# A minibinder on the strands and loops of elongation factor P

The surface of elongation factor P that this minibinder covers is made of β-strands and their adjoining loops. It exposes tyrosine and methionine side chains alongside several glutamates, so it is partly greasy and partly acidic. Every structure and binding effect described here is computed rather than measured.

Target sequence: MAALIEAISIKRKMFFEFEDTPFHCLDAEVSTPTARGGQTLVRLKMRNLITRAVFDKTFKAGDKFKEPDLVMVQASYLYSDGDGSHFMDQESYETLTLDGEMVGDALDFLVEGAIIQIQKFNGNPIGLQLPTHVELEVTYTEPGARGDTASGNVTKPAKLETGIEIRVPLFIKEGEKVKVSTETREFAGRA

Starting binder: GRRMSKKEKEEMEKRLRKLIRKVMLEGISEEALEELLSLNEEKFELLLKAHAKEATKLAKEIGDKEKKKKAFKQAMKALKLARKAIRERQ

Predicted structure:
Amino acid sequence: MAALIEAISIKRKMFFEFEDTPFHCLDAEVSTPTARGGQTLVRLKMRNLITRAVFDKTFKAGDKFKEPDLVMVQASYLYSDGDGSHFMDQESYETLTLDGEMVGDALDFLVEGAIIQIQKFNGNPIGLQLPTHVELEVTYTEPGARGDTASGNVTKPAKLETGIEIRVPLFIKEGEKVKVSTETREFAGRA
Amino acid sequence: GRRMSKKEKEEMEKRLRKLIRKVMLEGISEEALEELLSLNEEKFELLLKAHAKEATKLAKEIGDKEKKKKAFKQAMKALKLARKAIRERQ
């Protein structure tokens, strides 16, 4: 049974269901009328969690919304094919399939068995969240240059086990695991 | 090696489902290890699909949560070993 919430109680970071779709409140502004008996309004800046689009909408303070059935689940990556990318829920062990639009560039950071978070709405996956950093093995990089004057800013390309290329310090060797920021796609340290 | 026909892929997938099911239930035997380490890329792709199917099936069959967790962990170990062997032959 879904709880109902009033527009005036919706604050930044809260979730609510509007037109059968889950939204994330990014900002809320209450407008109190100057005249006695006037209607209090709430302007919400709100993100559709399925499409990611952002809207500004104004509601009456007493307008009611359902609290959405949103769950974050831990899942492991299985593989990808023409039907999408397949994951296994770590609690239920059910297979969850996310399409290419939902996954986007996340595959650049995923090896078989990698653990991620998947957001579900009414039991259906609507998106995923990568960890901020992942550890990936370097599959190819040239040996670092030798020299008494090597700069700390000098980097070289390295190909990682997922097929992507990043810049790494010269001391990184083939076969070594490196920490990679999933936000910046950059070397973030030795693993 | 030449690529397999559709019929050959179906037969190979069936064999790989039996292999991965046994690994999930009993762990990696010497025989299973030898087969996993010999897979080429095409057969490994079939193993991934076989694993997903067997994991779904076993999730319905196994009631004990810790037994499920162990089965999944054993399958992931097998997949990693096979992937590593393919990569090392590159």

Binder helix 3 lies against target Y79, M88, Y93 and T95, while helix 4 shares M88 and Y93 and forms salt bridges with target E91, E112 and E161. Each candidate is made from, and compared with, the parent sequence, meaning the best design so far.

## The target tyrosines

The first candidate, L48F, enlarges a helix 3 leucine that rests against target Y79 and E112. The variant is predicted to be a worse binder than the parent sequence. It has no reliable placement on the target, perhaps because a rigid ring fits poorly in the leucine's space.

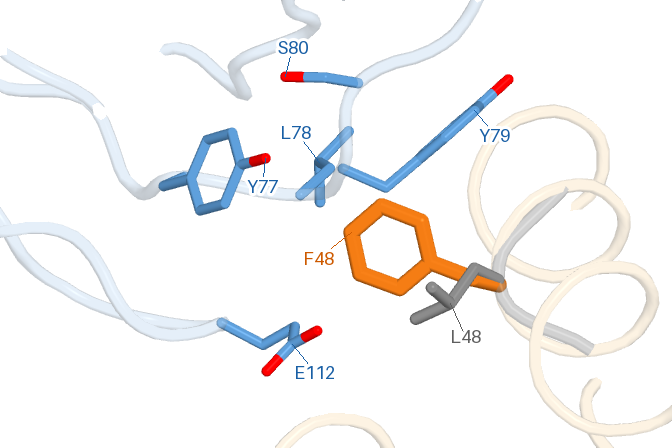
L48F laid onto the earlier pose near target Y79 and E112, with the old side chain gray, the new one orange and target residues blue. Here and below, any dashes link polar atoms that lie close in one sampled model; the text goes by what most predictions agree on, which may be fewer bonds.

The next candidate combines E45Q, at a helix 3 position without lasting target contact, and F72Y, at a helix 4 ring touching target M88 and Y93. The pair appears beneficial to predicted binding, and both edits are carried forward. Binder Y72 keeps the ring's contacts, reaches target Q90 and hydrogen-bonds to target S76. That suggests a reason for the gain, but neither edit can be credited alone.

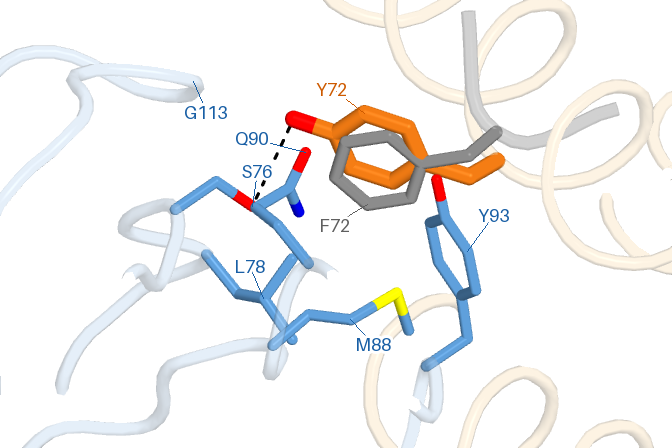
F72Y among target S76, M88, Q90 and Y93.

A52K puts a lysine where a helix 3 alanine meets target Y79. Of the two, the parent sequence is by far the better predicted binder. The variant finds no dependable pose, and a long, charged side chain probably lacks room so close to the ring.

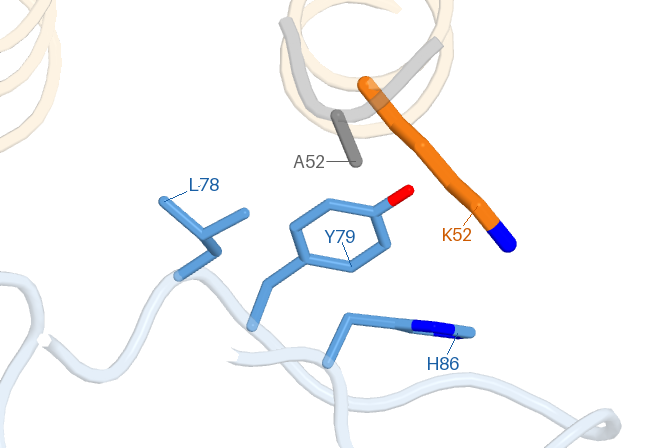
A52K beside target L78, Y79 and H86.

## The loop at target E112

R83H replaces the helix 4 arginine that forms a salt bridge with target E112. Put simply, the binder is expected to stick far less tightly. Its placement becomes uncertain. Histidine is shorter and mostly uncharged, so it likely cannot sustain the pairing.

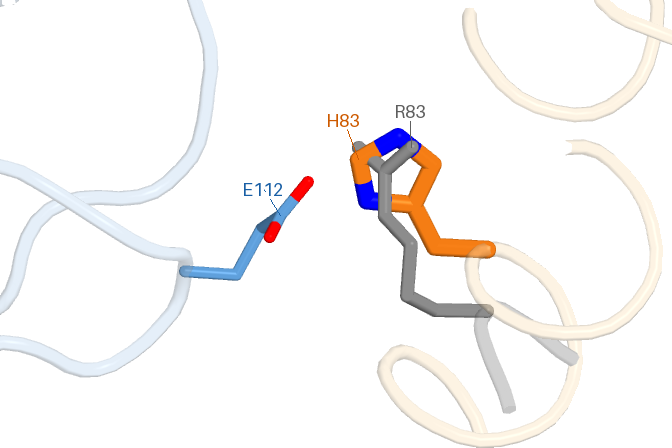
R83H near target E112.

L79V shortens a helix 4 leucine that makes no consistent target contact. Against the parent sequence, predicted binding is stronger, and the edit is kept. Binder V79 now touches target E112, and binder M76 meets target E112 and G113, although a salt bridge from binder R87 to target E137 is lost. The smaller side chain may let the helix settle closer.

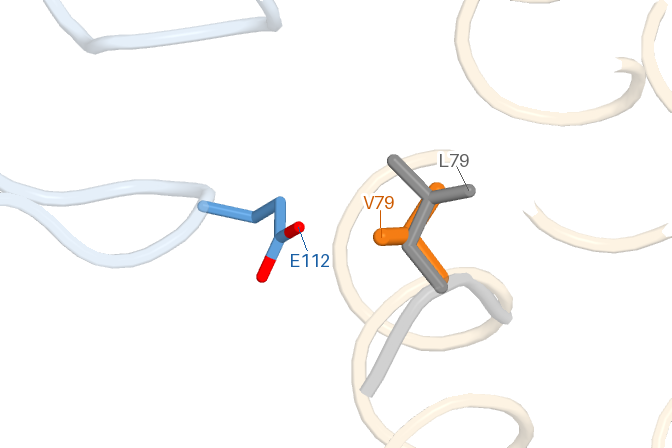
L79V next to target E112.

## The strand face around target L78 and M88

H51R changes a helix 3 histidine that only grazes target L78. This variant is modelled as a far worse binder than the parent sequence. Arginine grazes the same residue, and binder Y72 loses its packing against target S76. These small changes do not explain so large a drop.

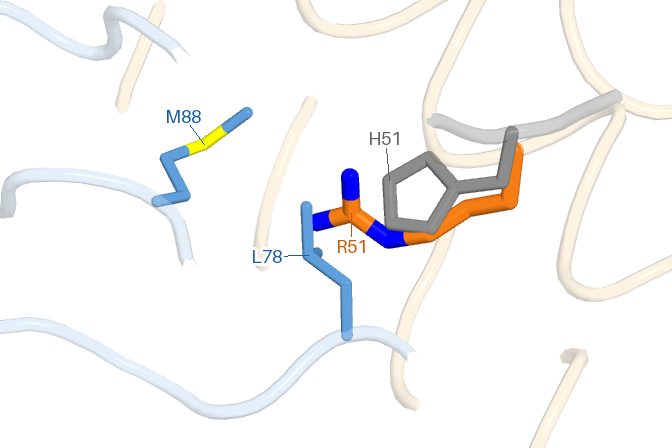
H51R near target L78 and M88.

M76E puts a carboxylate on helix 4, where methionine lies against target E112 and G113. The edit appears severely detrimental to computed binding. The binder adopts a different pose, with its E76 just brushing target T95. Lost packing and repulsion from target E112 are plausible causes.

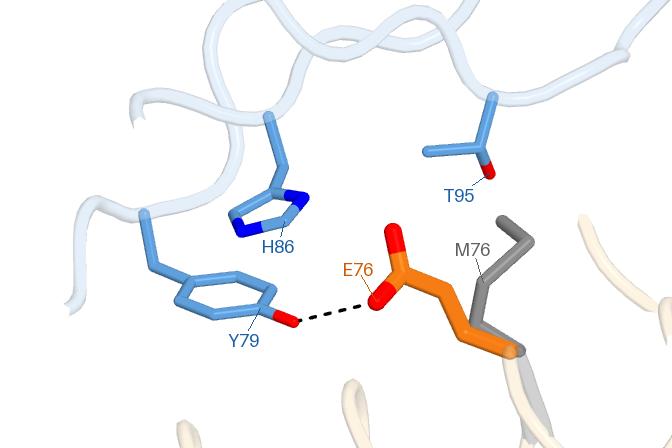
M76E with the old binder laid onto the new pose, near target Y79, H86 and T95.

A55I adds bulk to a helix 3 alanine that, in the current parent sequence, touches target M88. Neither design is clearly the better predicted binder, so alanine stays. Isoleucine meets the same methionine, while binder Y72 loses packing against target S76. The branched side chain seems to fit without reaching a new partner.

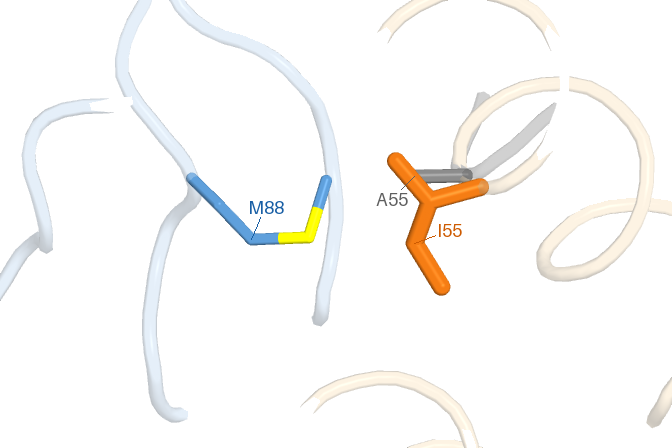
A55I against target M88.

## The acidic loops and target Y79

F44T removes a helix 3 ring that leans on target E112. In short, the binder is predicted to hold less tightly. Threonine makes no lasting contact, binder M76 loses target G113, and binder R87 loses its salt bridge with target E161. The large ring may help seat this end of the interface.

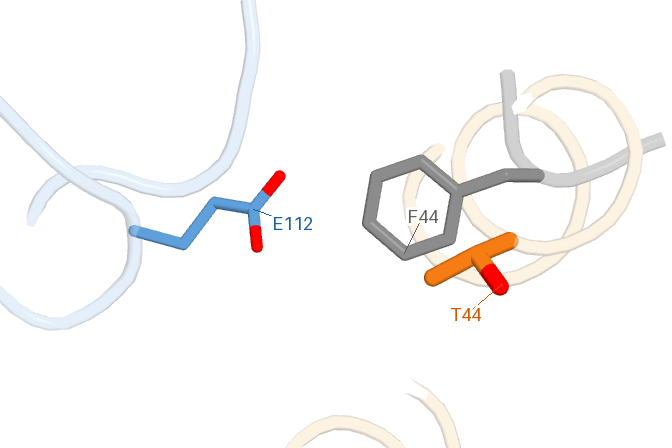
F44T near target E112.

L48Y and R87Y together replace the leucine against target Y79 and E112 and the helix 4 arginine paired with target E161. Compared with the parent sequence, computed binding is far weaker. No trustworthy pose emerges. Crowding at binder position 48 would agree with L48F, but the two effects cannot be separated.

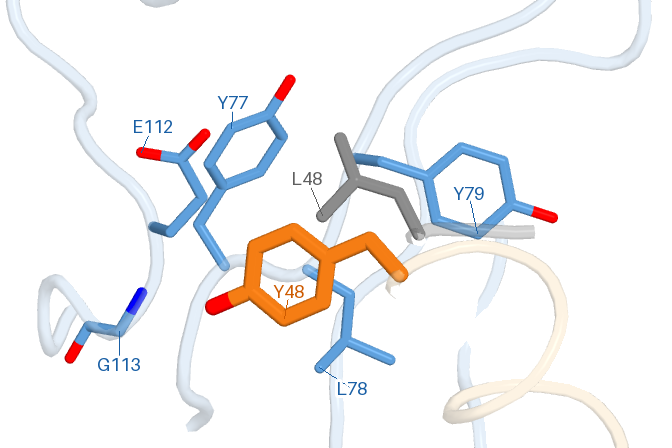
L48Y near target Y79, E112 and G113.

R87Q alone exchanges that arginine, and its charge opposite target E161, for a neutral amide. The variant is predicted to bind about as well as the parent sequence, which is retained. Glutamine only skims target E161, while binder A59 gains contact with target Y93. The salt bridge therefore seems dispensable.

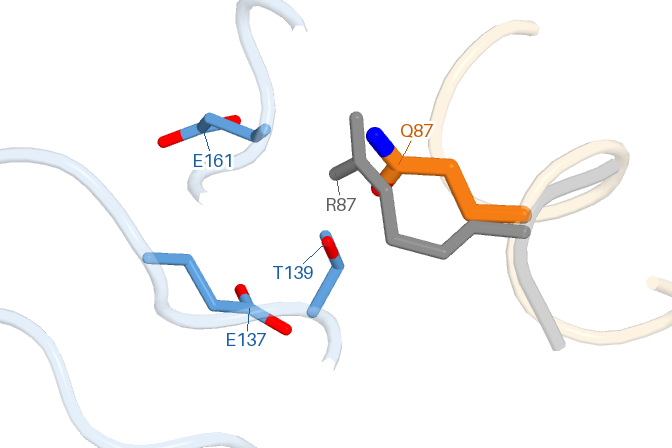
R87Q facing target E137, T139 and E161.

R87N puts a shorter amide in place of the same salt-bridging arginine. It appears detrimental to predicted binding. Asparagine also skims target E161, and both amides cost binder K69 and Y72 some packing, but here binder M76 additionally loses target E112. Length may matter more than charge at this position.

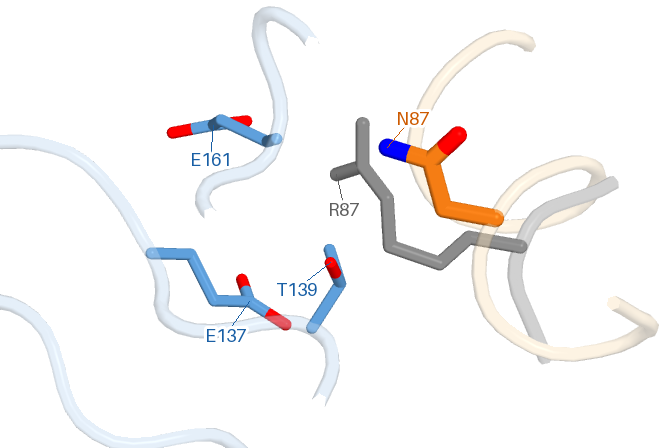
R87N facing target E137, T139 and E161.

K49I replaces a helix 3 lysine lying along target Y79. The prediction favors neither design, and lysine stays. Isoleucine touches the same ring, suggesting that this contact needs hydrocarbon surface more than charge.

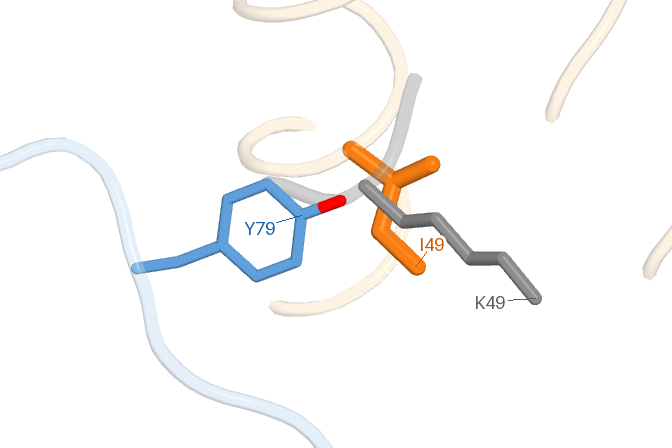
K49I beside target Y79.

## The patch around target M88 and Y93

Y72E and R83K alter two helix 4 residues: the tyrosine contacting target S76, M88, Q90 and Y93, and the arginine paired with target E112. Simply stated, the binder is expected to grip far less tightly. The pose shifts, leaving binder E72 just grazing target L78 and binder K83 against target Y93, while binder L48 and A52 leave target Y79. Losing the ring, shortening the basic side chain, or both could be responsible.

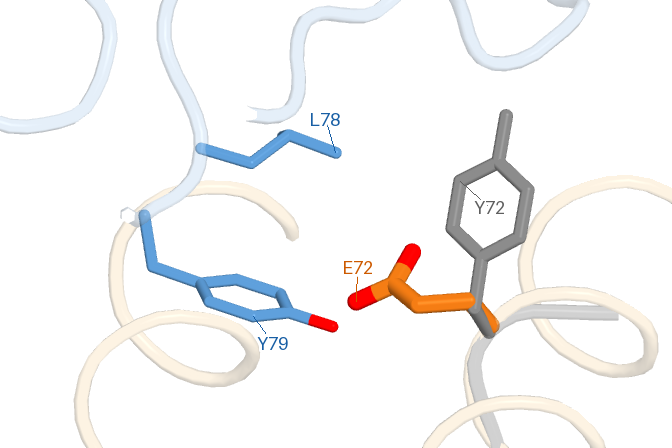
Y72E with the old binder laid onto the new pose, near target L78 and Y79.

A55M gives the position facing target M88 a long, flexible side chain. Relative to the parent sequence, predicted binding is stronger, and the edit is carried forward. Methionine touches both target M88 and Y93. Binder T56 gains a hydrogen bond to the backbone of target Y93 and contact with target E94, though some packing is lost, including binder A52 against target Y79. Reach probably explains why methionine helps where isoleucine does not.

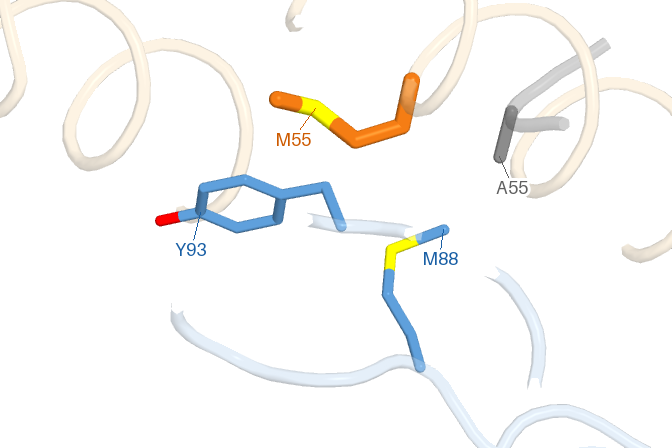
A55M with target M88 and Y93.

A59E and R83L replace a helix 3 alanine touching target Y93 and the arginine bridging to target E112. Together they appear highly detrimental to modelled binding. The variant cannot be placed with confidence. Leucine cannot form the salt bridge, and the new glutamate may be repelled by target E91, but each edit's share is unknown.

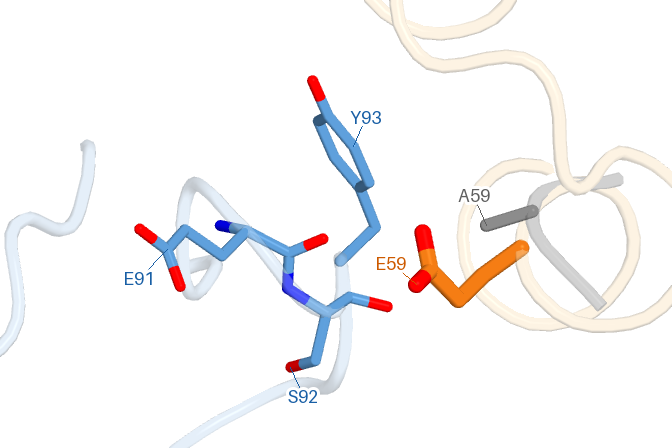
A59E laid onto the earlier pose, near target E91, S92 and Y93.

Y72F removes the hydroxyl bonded to target S76 from the ring that touches target M88, Q90 and Y93. Neither design is clearly the better predicted binder, and tyrosine is kept. Phenylalanine contacts all of those residues and also target L78. At least in this background, the ring seems to matter more than the hydrogen bond.

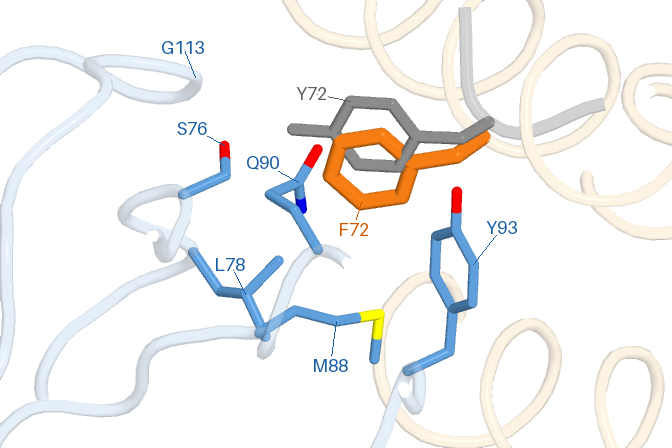
Y72F among target S76, L78, M88, Q90 and Y93.

## The whole interface

The best design carries E45Q, A55M, F72Y and L79V. It is predicted to bind far better than the start, and its interface is modelled with confidence.

Final binder: GRRMSKKEKEEMEKRLRKLIRKVMLEGISEEALEELLSLNEEKFQLLLKAHAKEMTKLAKEIGDKEKKKKAYKQAMKAVKLARKAIRERQ

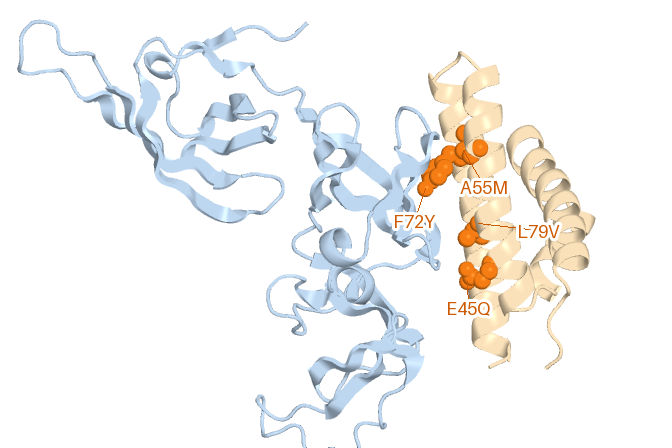
The final complex, with the target pale blue, the binder pale orange and side chains that differ from the start as orange spheres.

Over target M88 and Y93, the predictions favor an aromatic ring at binder position 72 and a long, flexible hydrophobic side chain at 55, with binder T56 bonding to the target backbone. Around target E112 and G113, they favor binder F44, M76 and a compact V79, together with arginine at 83 for the salt bridge. Near target Y79, they favor leucine at binder position 48 and a small residue at 52. There is more freedom at binder position 49, which accepts lysine or isoleucine, and at 87, which accepts arginine or glutamine.

On the binder, the predictions argue against a ring at 48, long basic side chains at 51 or 52, an acid at 76, and short polar residues at 44 or 87. Replacing binder R83 is also disfavored, although only histidine is tested there on its own.